The target is Redoxin from Lachnospiraceae.

Target sequence: MKKLFVFSMAVMMAGAISACNAGGKAATDASTSTESQADSKQAAAGKSEESKKEDVKFPEFNAKTVEGDEIGSDVFKDSKLTVVNVWGSWCGPCVQEIPELQKLSENMKDKNVKVIGMAQDAGSDFQAVKEILDKNKVTYQNIIPSGTTEEFVMSLQAFPTTFFVDSEGKILYAIQGSKNLEGFTQIIEDLLAKM

Starting minibinder sequence: QYLLPDLSREDVIARLEEIFRAFPDPEVEALIRRLLRDPEKAEAMRRYVQVYFYEFEHYYRNGNRPAAENVFRFLAEKAAALQ

Backbone model:
């Protein structure tokens, strides 16, 4: 992992994820007054130095999907917001949230929001990935990590990790750990309201 | 959730040794150990061992030896691509 990449990952995790995104004018004030800062707001402060954040972009890529298609980073232009869920078939919490992500994808079909998976082990265990997707009747695309997407997945701090990416490839928000449909929906609605 | 902290070299080596106890391959082991000492490639190799150990352990602990072996072979392919 290059120094620059490691630095970018830390900024991505601390800066973009902790706060609601760039629209944070109100959110900035709210975050100082809200207790969402859970623990440690640390706060927020977290890495305090969010005084000037650069936009963190999802890496540019060209890859294949489990479904047999080609996909590239231009897919983000197809929607106002893209939800990218990074998971693995060996990851129980990842698999448990897949039905919720499928429902999310269905609910968002007419709301200019797209759901995409990125299955970490689709290269090493394609069959396990495909069986899980088929069992859950998943209809959204799932990327097979390669090149830049493989490096990206290998740099993550947790599984599952879900990114919320705008039409220009900017990561607006990310969460570590699983969520249910309501949690994903609330995040999406909050982001859309600021866009 | 599964956390992926920055592991020490010793912790990475211990995980690698578990894999090779299950599936001995001296040539692959020598390659991976060399890559872990290479300043340019060590970080990528470390992350591969760390992540694939979770996948390996999942199958191996549950008695799915064929799937665990596939994980080992895929890890070996990643090491070969890095060299």
């Amino acid at each position: 992992m290059k120094k620059l990449f490691v630095f970018s990952m830390a900024v991505m995790m601390a800066g973009a994820i902790s706060a609601c995104n760039a629209g944070g004018k109100a959110a900035t004030d709210a975050s100082t007054s809200t207790e969402s800062q859970a623990d440690s707001k640390q706060a927020a402060a977290g890495k305090s130095e969010e005084s000037k954040k650069e936009d963190v972009k999802f890496p540019e890529f060209n890859a294949k999907t489990v479904e047999g298609d080609e996909i590239g980073s231009d897919v983000f232009k197809d929607s106002k917001l893209t939800v990218v869920n990074v998971w693995g078939s060996w990851c129980g919490p990842c698999v448990q949230e897949i039905p919720e992500l499928q429902k999310l994808s269905e609910n968002m079909k007419d709301k200019n929001v797209k759901v995409i998976g990125m299955a970490q082990d689709a290269g090493s265990d394609f069959q396990a990935v495909k069986e899980i997707l088929d069992k859950n009747k998943v209809t959204y695309q799932n990327i097979i990590p390669s090149g830049t997407t493989e490096e990206f997945v290998m740099s993550l701090q947790a599984f599952p990790t879900t990114f919320f990416v705008d039409s220009e490839g900017k990561i607006l928000y990310a969460i570590q750990g699983s969520k249910n449909l309501e949690g994903f929906t609330q995040i999406i609605e909050d982001l859309l309201a600021k866009m | 959730q599964y956390l992926l902290p920055d592991l020490s070299r010793e912790d990475v080596i211990a995980r690698l040794e578990e894999i090779f106890r299950a599936f001995p391959d001296p040539e692959v082991e020598a390659l991976i150990r060399r890559l872990l000492r290479d300043p340019e490639k060590a970080e990528a190799m470390r992350r591969y061992v760390q992540v694939y150990f979770y996948e390996f352990e999942h199958y191996y602990r549950n008695g799915n030896r064929p799937a665990a072996e596939n994980v080992f072979r895929f890890l070996a392919e990643k090491a070969a691509a890095l060299q």

Every structure and binding outcome here is computed, and none has been measured.

Grafting R47->N + N70->Q onto the starting design loosens its predicted grip on the target. The binder's R47, in helix 3, lies against target M154, while N70, in helix 4, only grazes target S124. The candidate has no reliable modelled pose, so there are no new contacts to read. I suspect asparagine is too short to cover M154, but the two replacements can't be separated. The start remains the running best.

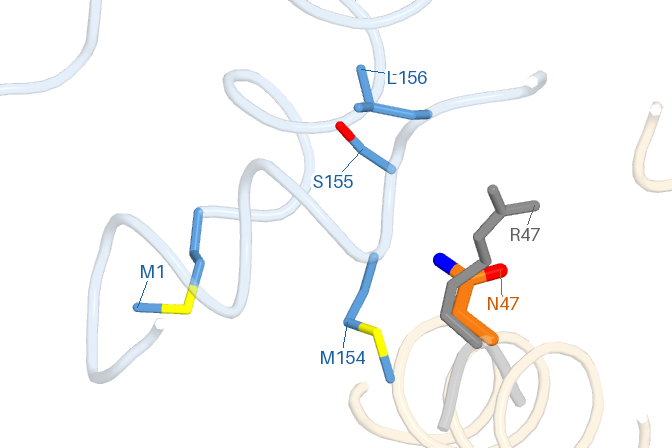
R47->N near target M154, S155 and L156, with the old side chain gray, the new one orange and target residues blue. Throughout, dashed lines are the polar contacts of just the one model drawn; a bond that most other predictions lack is treated as absent in the text.

As long as A44->R + F74->R is included, the binder is expected to track the running best closely. Position 44 in helix 3, previously without a steady partner, gains a salt bridge to target E151. In helix 4, F74 covers target G123 and S124, whereas R74 keeps G123 and pairs with E150. The pose shifts, and binder Y59 loses its hydrogen bond to target D125. Gains and losses may cancel, and neither replacement is kept.

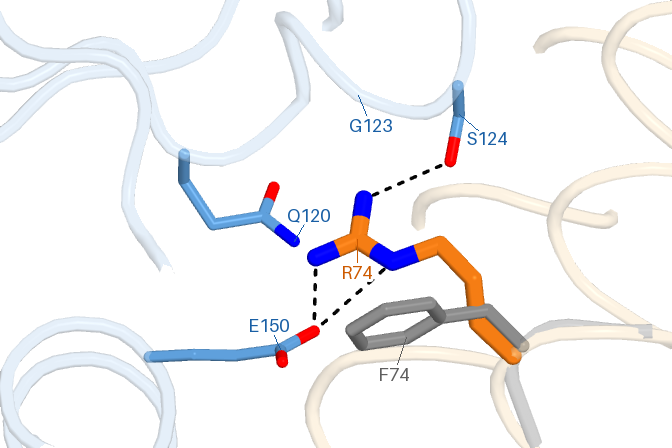
F74->R near target G123, S124 and E150, with the old binder overlaid on the new pose.

With Q50->R + N70->R in place, the target is predicted to be engaged far better than by the running best. Q50 in helix 3 has no steady partner, but R50 donates hydrogen bonds to the target backbone at M154 and L156. R70 turns a glancing contact with target S124 into a salt bridge with D125. Arginine's reach and appetite for oxygen atoms plausibly suit both sites, though the pose also shifts and I can't divide the credit. Both are carried forward.

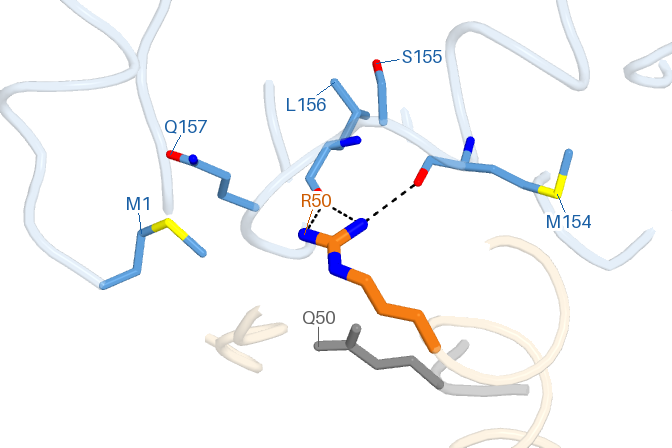
Q50->R beside target M154, S155, L156 and Q157.

With L3->Q + R47->I introduced, predicted affinity falls sharply. L3, in the binder's N-terminal loop, merely brushes target Q157 and A158, while R47 now hydrogen-bonds to the backbone of target E151 as well as covering M154. The candidate cannot be placed with confidence. Isoleucine's side chain cannot make that bond, so my suspicion again falls on position 47, without proof. The pair is dropped.

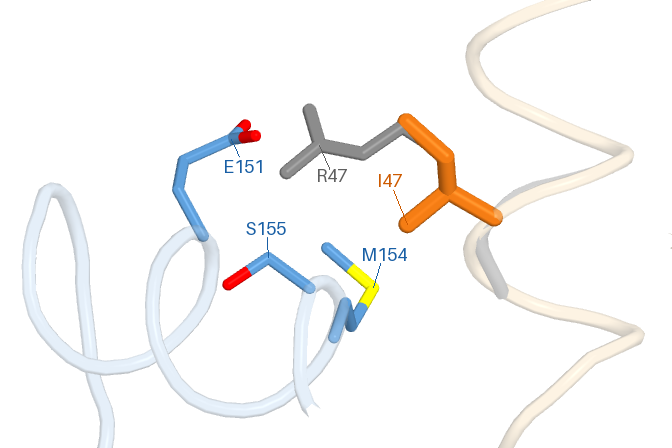
R47->I near target E151, M154 and S155, with the variant overlaid on the earlier design's pose.

Here's my read on Y54->P: probably a gain in affinity, going by the model. Both tyrosine and proline rest against target W90 from helix 3. Elsewhere, binder Q1 loses its hydrogen bond to the backbone of target G177, and binder Y2 leaves target C91 and P93. The contacts don't explain the gain, and proline usually strains a helix, so I wouldn't generalize from it. P54 joins the running best.

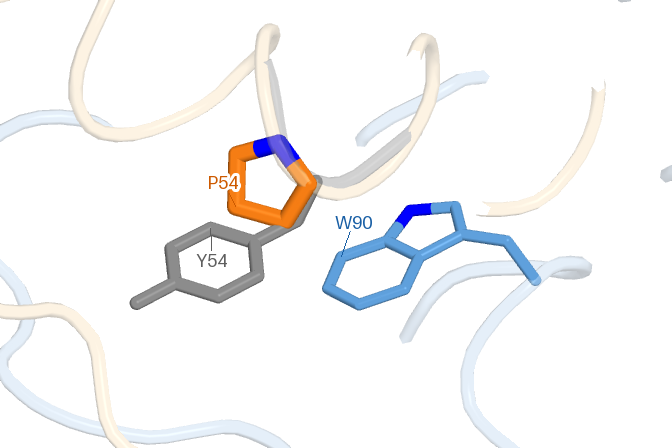
Y54->P beside target W90.

Grafting Y48->F + K78->R onto the running best greatly weakens its modelled grip. Y48 in helix 3 touches target M154 and hydrogen-bonds to E150; phenylalanine, lacking the hydroxyl, keeps only M154. In helix 4, R78 preserves the lysine's salt bridge to target E150, while binder Y52 loses its bond to the backbone of target Q120. The lost hydrogen bonds may be why such conservative replacements cost so much together. Neither stays.

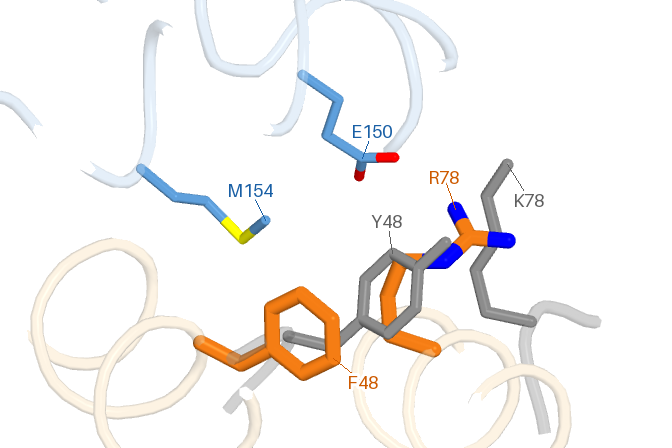
Y48->F + K78->R with target E150 and M154.

As long as it carries Y48->F + R70->P, the binder is predicted to fall far short of the running best. F48 again gives up target E150 and now scarcely reaches M154. P70 still touches target D125 but cannot form arginine's salt bridge, and it may distort helix 4. Both F48 candidates fare badly, though neither tests it alone. This pair is also discarded.

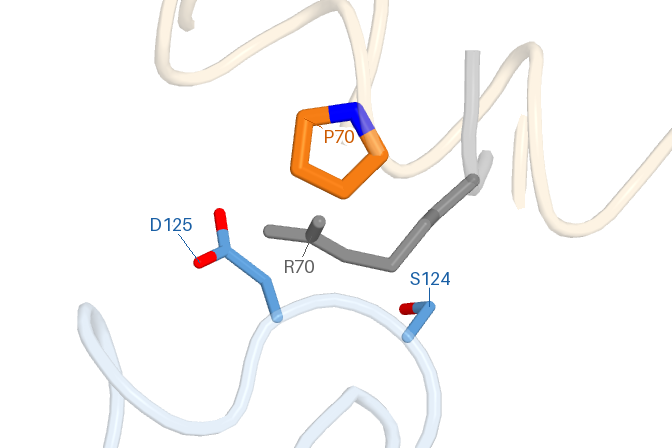
R70->P beside target S124 and D125.

With K78->H in place, the modelled binder engages the target worse than the running best does. Lysine's salt bridge to target E150 becomes a hydrogen bond and close packing. Nearby, binder Y52 takes over from Y48 at E150 and leaves the backbone of target Q120. Histidine is shorter and mostly neutral, so I infer that this acidic spot prefers a full positive charge. K78 is retained.

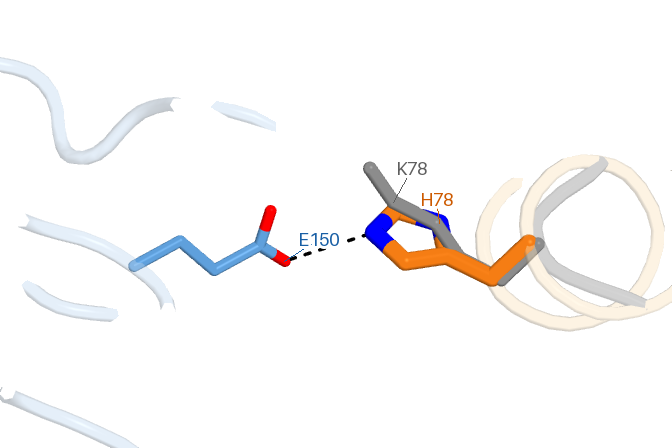
K78->H beside target E150, with the old binder overlaid on the new pose.

With H58->Y introduced, computed affinity holds steady. Either ring lies against target W90 from helix 3, and tyrosine's hydroxyl finds no new partner. Histidine seems to supply all the aromatic surface needed here, and it stays.

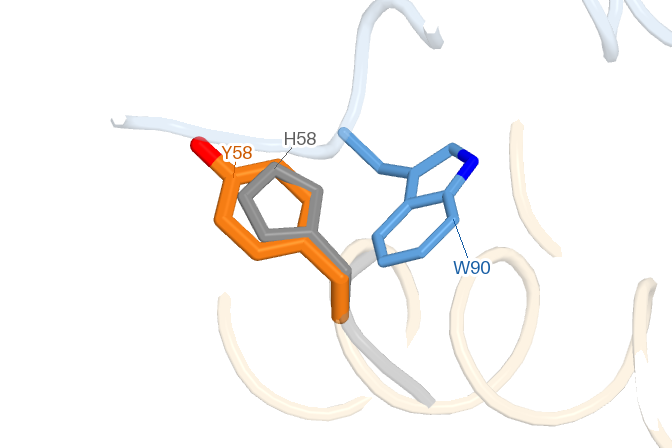
H58->Y beside target W90, with the old binder overlaid on the new pose.

My read on R50->Y + V51->K is a large loss in predicted affinity. In the running best, R50 holds the target backbone at M154 and L156, and its helix 3 neighbour V51 nestles among target Q120, M154 and F159. No dependable pose emerges for the candidate. Tyrosine is unlikely to reproduce arginine's hydrogen bonds, and lysine would put a charge into a largely nonpolar site. Either could be responsible, and both are dropped.

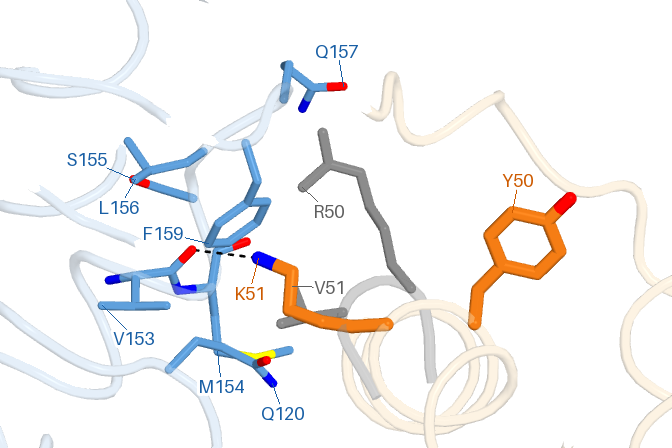
R50->Y + V51->K with target Q120, M154, L156 and F159.

Grafting Q1->M onto the running best leaves its predicted grip essentially unchanged. At the binder's N-terminus, glutamine touches target G177, and methionine extends that contact to A158 and Q176. Meanwhile, binder V51 loses target F159. Extra packing at a presumably mobile chain end may be worth little, and Q1 remains.

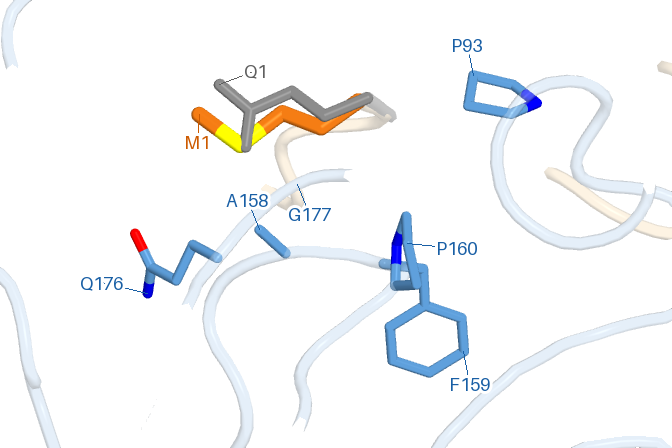
Q1->M near target A158, Q176 and G177.

As long as L4->Y + R47->Y is included, the binder is expected to underperform the running best by a wide margin. The loop residue L4 pairs backbone to backbone with target Q157 and fits against Q157 and F159. R47 covers target M154 and holds E151 through both a salt bridge and a backbone hydrogen bond. The candidate's pose is too uncertain to interpret, but a bulky ring could crowd the first site and would remove the charge at the second. Neither is adopted.

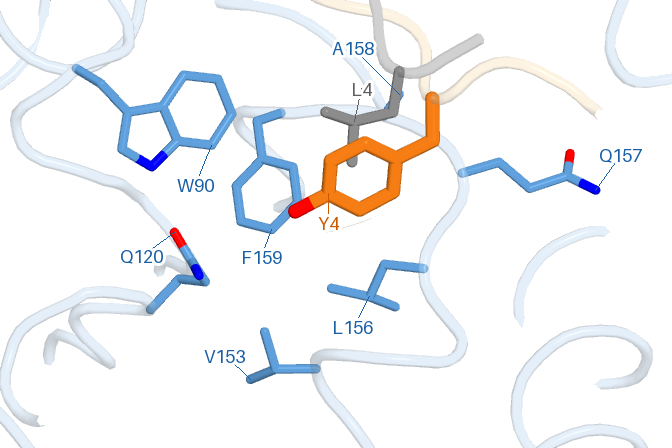
L4->Y near target Q157, A158 and F159.

With L3->I + I13->V in place, the target is engaged about as well as by the running best, according to the model. Isoleucine skims target Q157 and A158 just as leucine does, and position 13, in helix 1, has no steady target contact either way. Binder Q1 regains its bond to the backbone of target G177 without evident benefit. The running best stands.

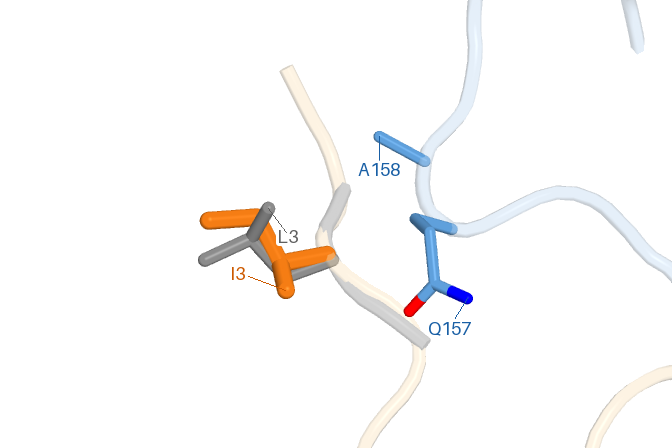
L3->I beside target Q157 and A158.

With Y59->K + F74->R introduced, predicted affinity stays level. Y59 in helix 3 hydrogen-bonds to target S89 and touches W90; K59 instead forms salt bridges with target D121 and D125. R74 trades the ring's contact with target G123 and S124 for a salt bridge to E150. The pose shifts, and binder R50 loses its bond to the backbone of target M154. The new charge pairs seem only to repay what is lost, and they are not kept.

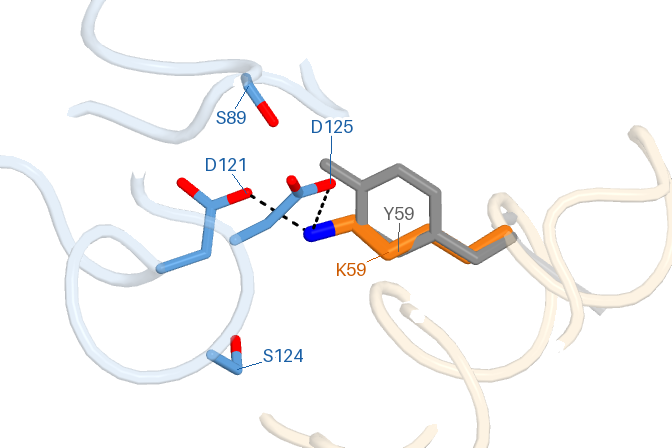
Y59->K near target S89, D121 and D125, with the old binder overlaid on the new pose.

Here's my read on Y59->R + F74->Y: probably a gain, judging by computed affinity. R59 keeps a hydrogen bond to target S89 while adding salt bridges to D121 and D125. Y74 keeps a ring over target G123 and S124 while adding a hydrogen bond to E150. Binder Y52 also takes Y48's place at E150. Unlike the previous pair, each replacement preserves an old interaction as it adds a new one, which may explain their joint advantage. Both enter the running best.

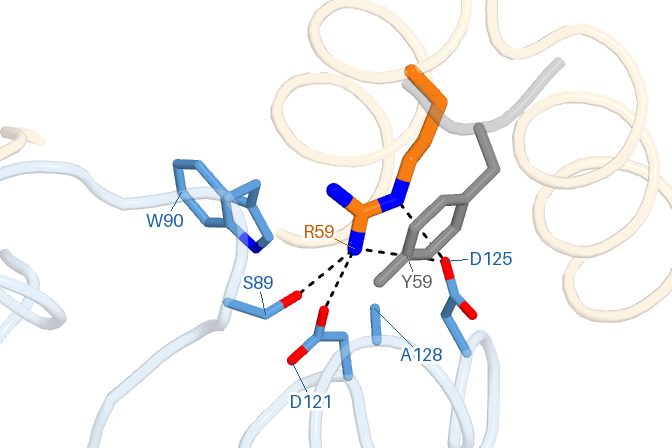
Y59->R near target S89, W90, D121 and D125.

Grafting L3->Y + E55->K onto the running best severely loosens its predicted grip. Y3 settles against target A158, which leucine only brushes. E55, in helix 3, sits close to the like charges of target D121 and D125, and K55 does form salt bridges with them. But it gives up glutamate's hydrogen bonds to target Q120 and S124, while binder V51 and P54 lose target F159 and W90, respectively. I suspect that network outweighs charge matching, though Y3 may share the blame. Both are rejected.

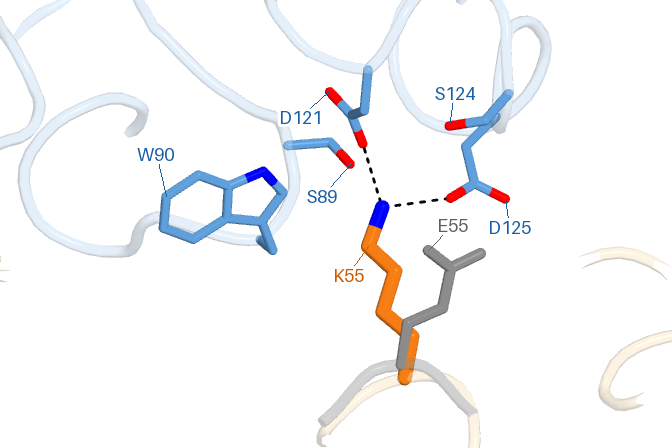
E55->K near target W90, D121, S124 and D125, with the old binder overlaid on the new pose.

As long as it carries L3->H + Y48->R, the binder is predicted to underperform the running best. H3 turns a faint contact into a hydrogen bond to the backbone of target Q157. R48 touches target M154, as tyrosine does, and adds a salt bridge to E151. Binder Y52 slips off target S124, but the contacts don't clearly account for the decline. The pair is set aside.

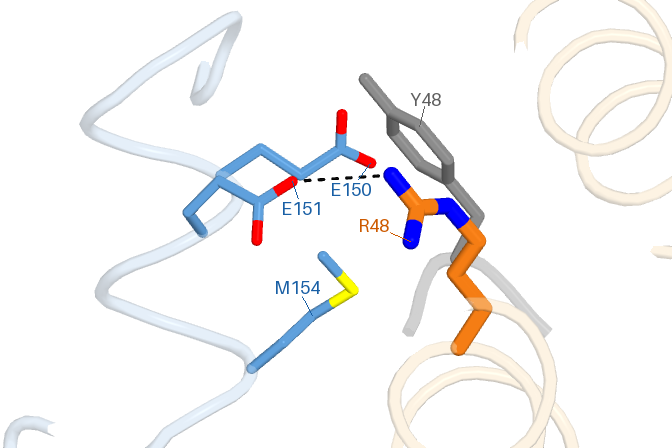
Y48->R near target E150, E151 and M154.

With L3->S + R59->H in place, modelled engagement of the target roughly matches the running best. Serine, like leucine, hardly meets target Q157 and A158. H59 gives up arginine's bonds to target S89, D121 and D125 and only grazes D125, while binder Q1 picks up target A158. The contacts don't explain this tolerance, which cautions against crediting R59 alone for the earlier gain. Neither replacement is carried forward.

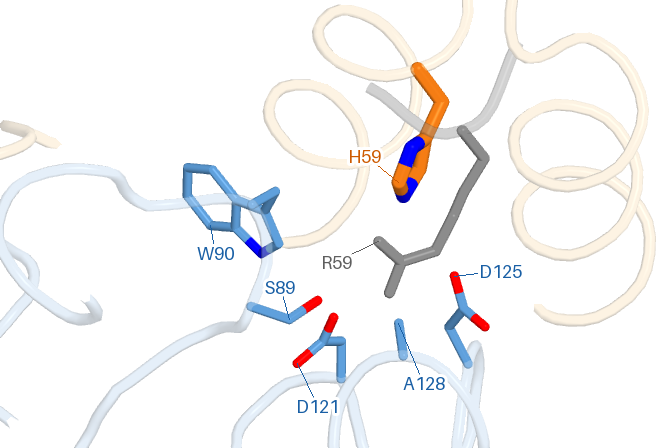
R59->H near target S89, D121 and D125.

The best design overall carries Q50->R + Y54->P + Y59->R + N70->R + F74->Y. It is predicted to bind far better than the start, and its interface is modelled with confidence.

Final sequence: QYLLPDLSREDVIARLEEIFRAFPDPEVEALIRRLLRDPEKAEAMRRYVRVYFPEFEHRYRNGNRPAAERVFRYLAEKAAALQ

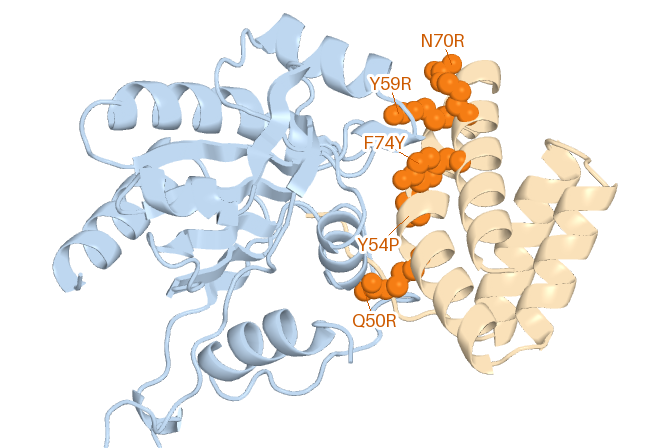
The whole final complex, with the target pale blue, the binder pale orange and side chains that differ from the start as orange spheres.

The predictions favor a binder whose N-terminal loop pairs with the target backbone, Y2 with target F159 and L4 with target Q157, while helix 3 covers the nonpolar surface. That means R47 and Y48 against target M154, a compact hydrophobe such as V51 between target M154 and F159, and proline at 54 with histidine or tyrosine at 58 against target W90.

Around this core they favor long hydrogen-bond donors: R50 toward the target backbone at M154 and L156, R70 toward target D125, and K78 toward target E150. Binder Y52 and Y74 also bond to E150 while their rings cover target S124. Arginine suits binder position 59, though its salt bridges look dispensable, and positions 1 and 3 tolerate some variety.

The predictions argue against replacing binder R47, Y48, R50 or R70, putting a bulky ring at 4, placing a charge at 51, or reversing the charge of E55, although all of that evidence comes from paired replacements. Histidine at 78 is disfavored on its own. Much of this target surface is acidic, yet extra salt bridges do not reliably improve predicted binding, and they seem most useful where the surrounding packing and hydrogen bonds largely survive.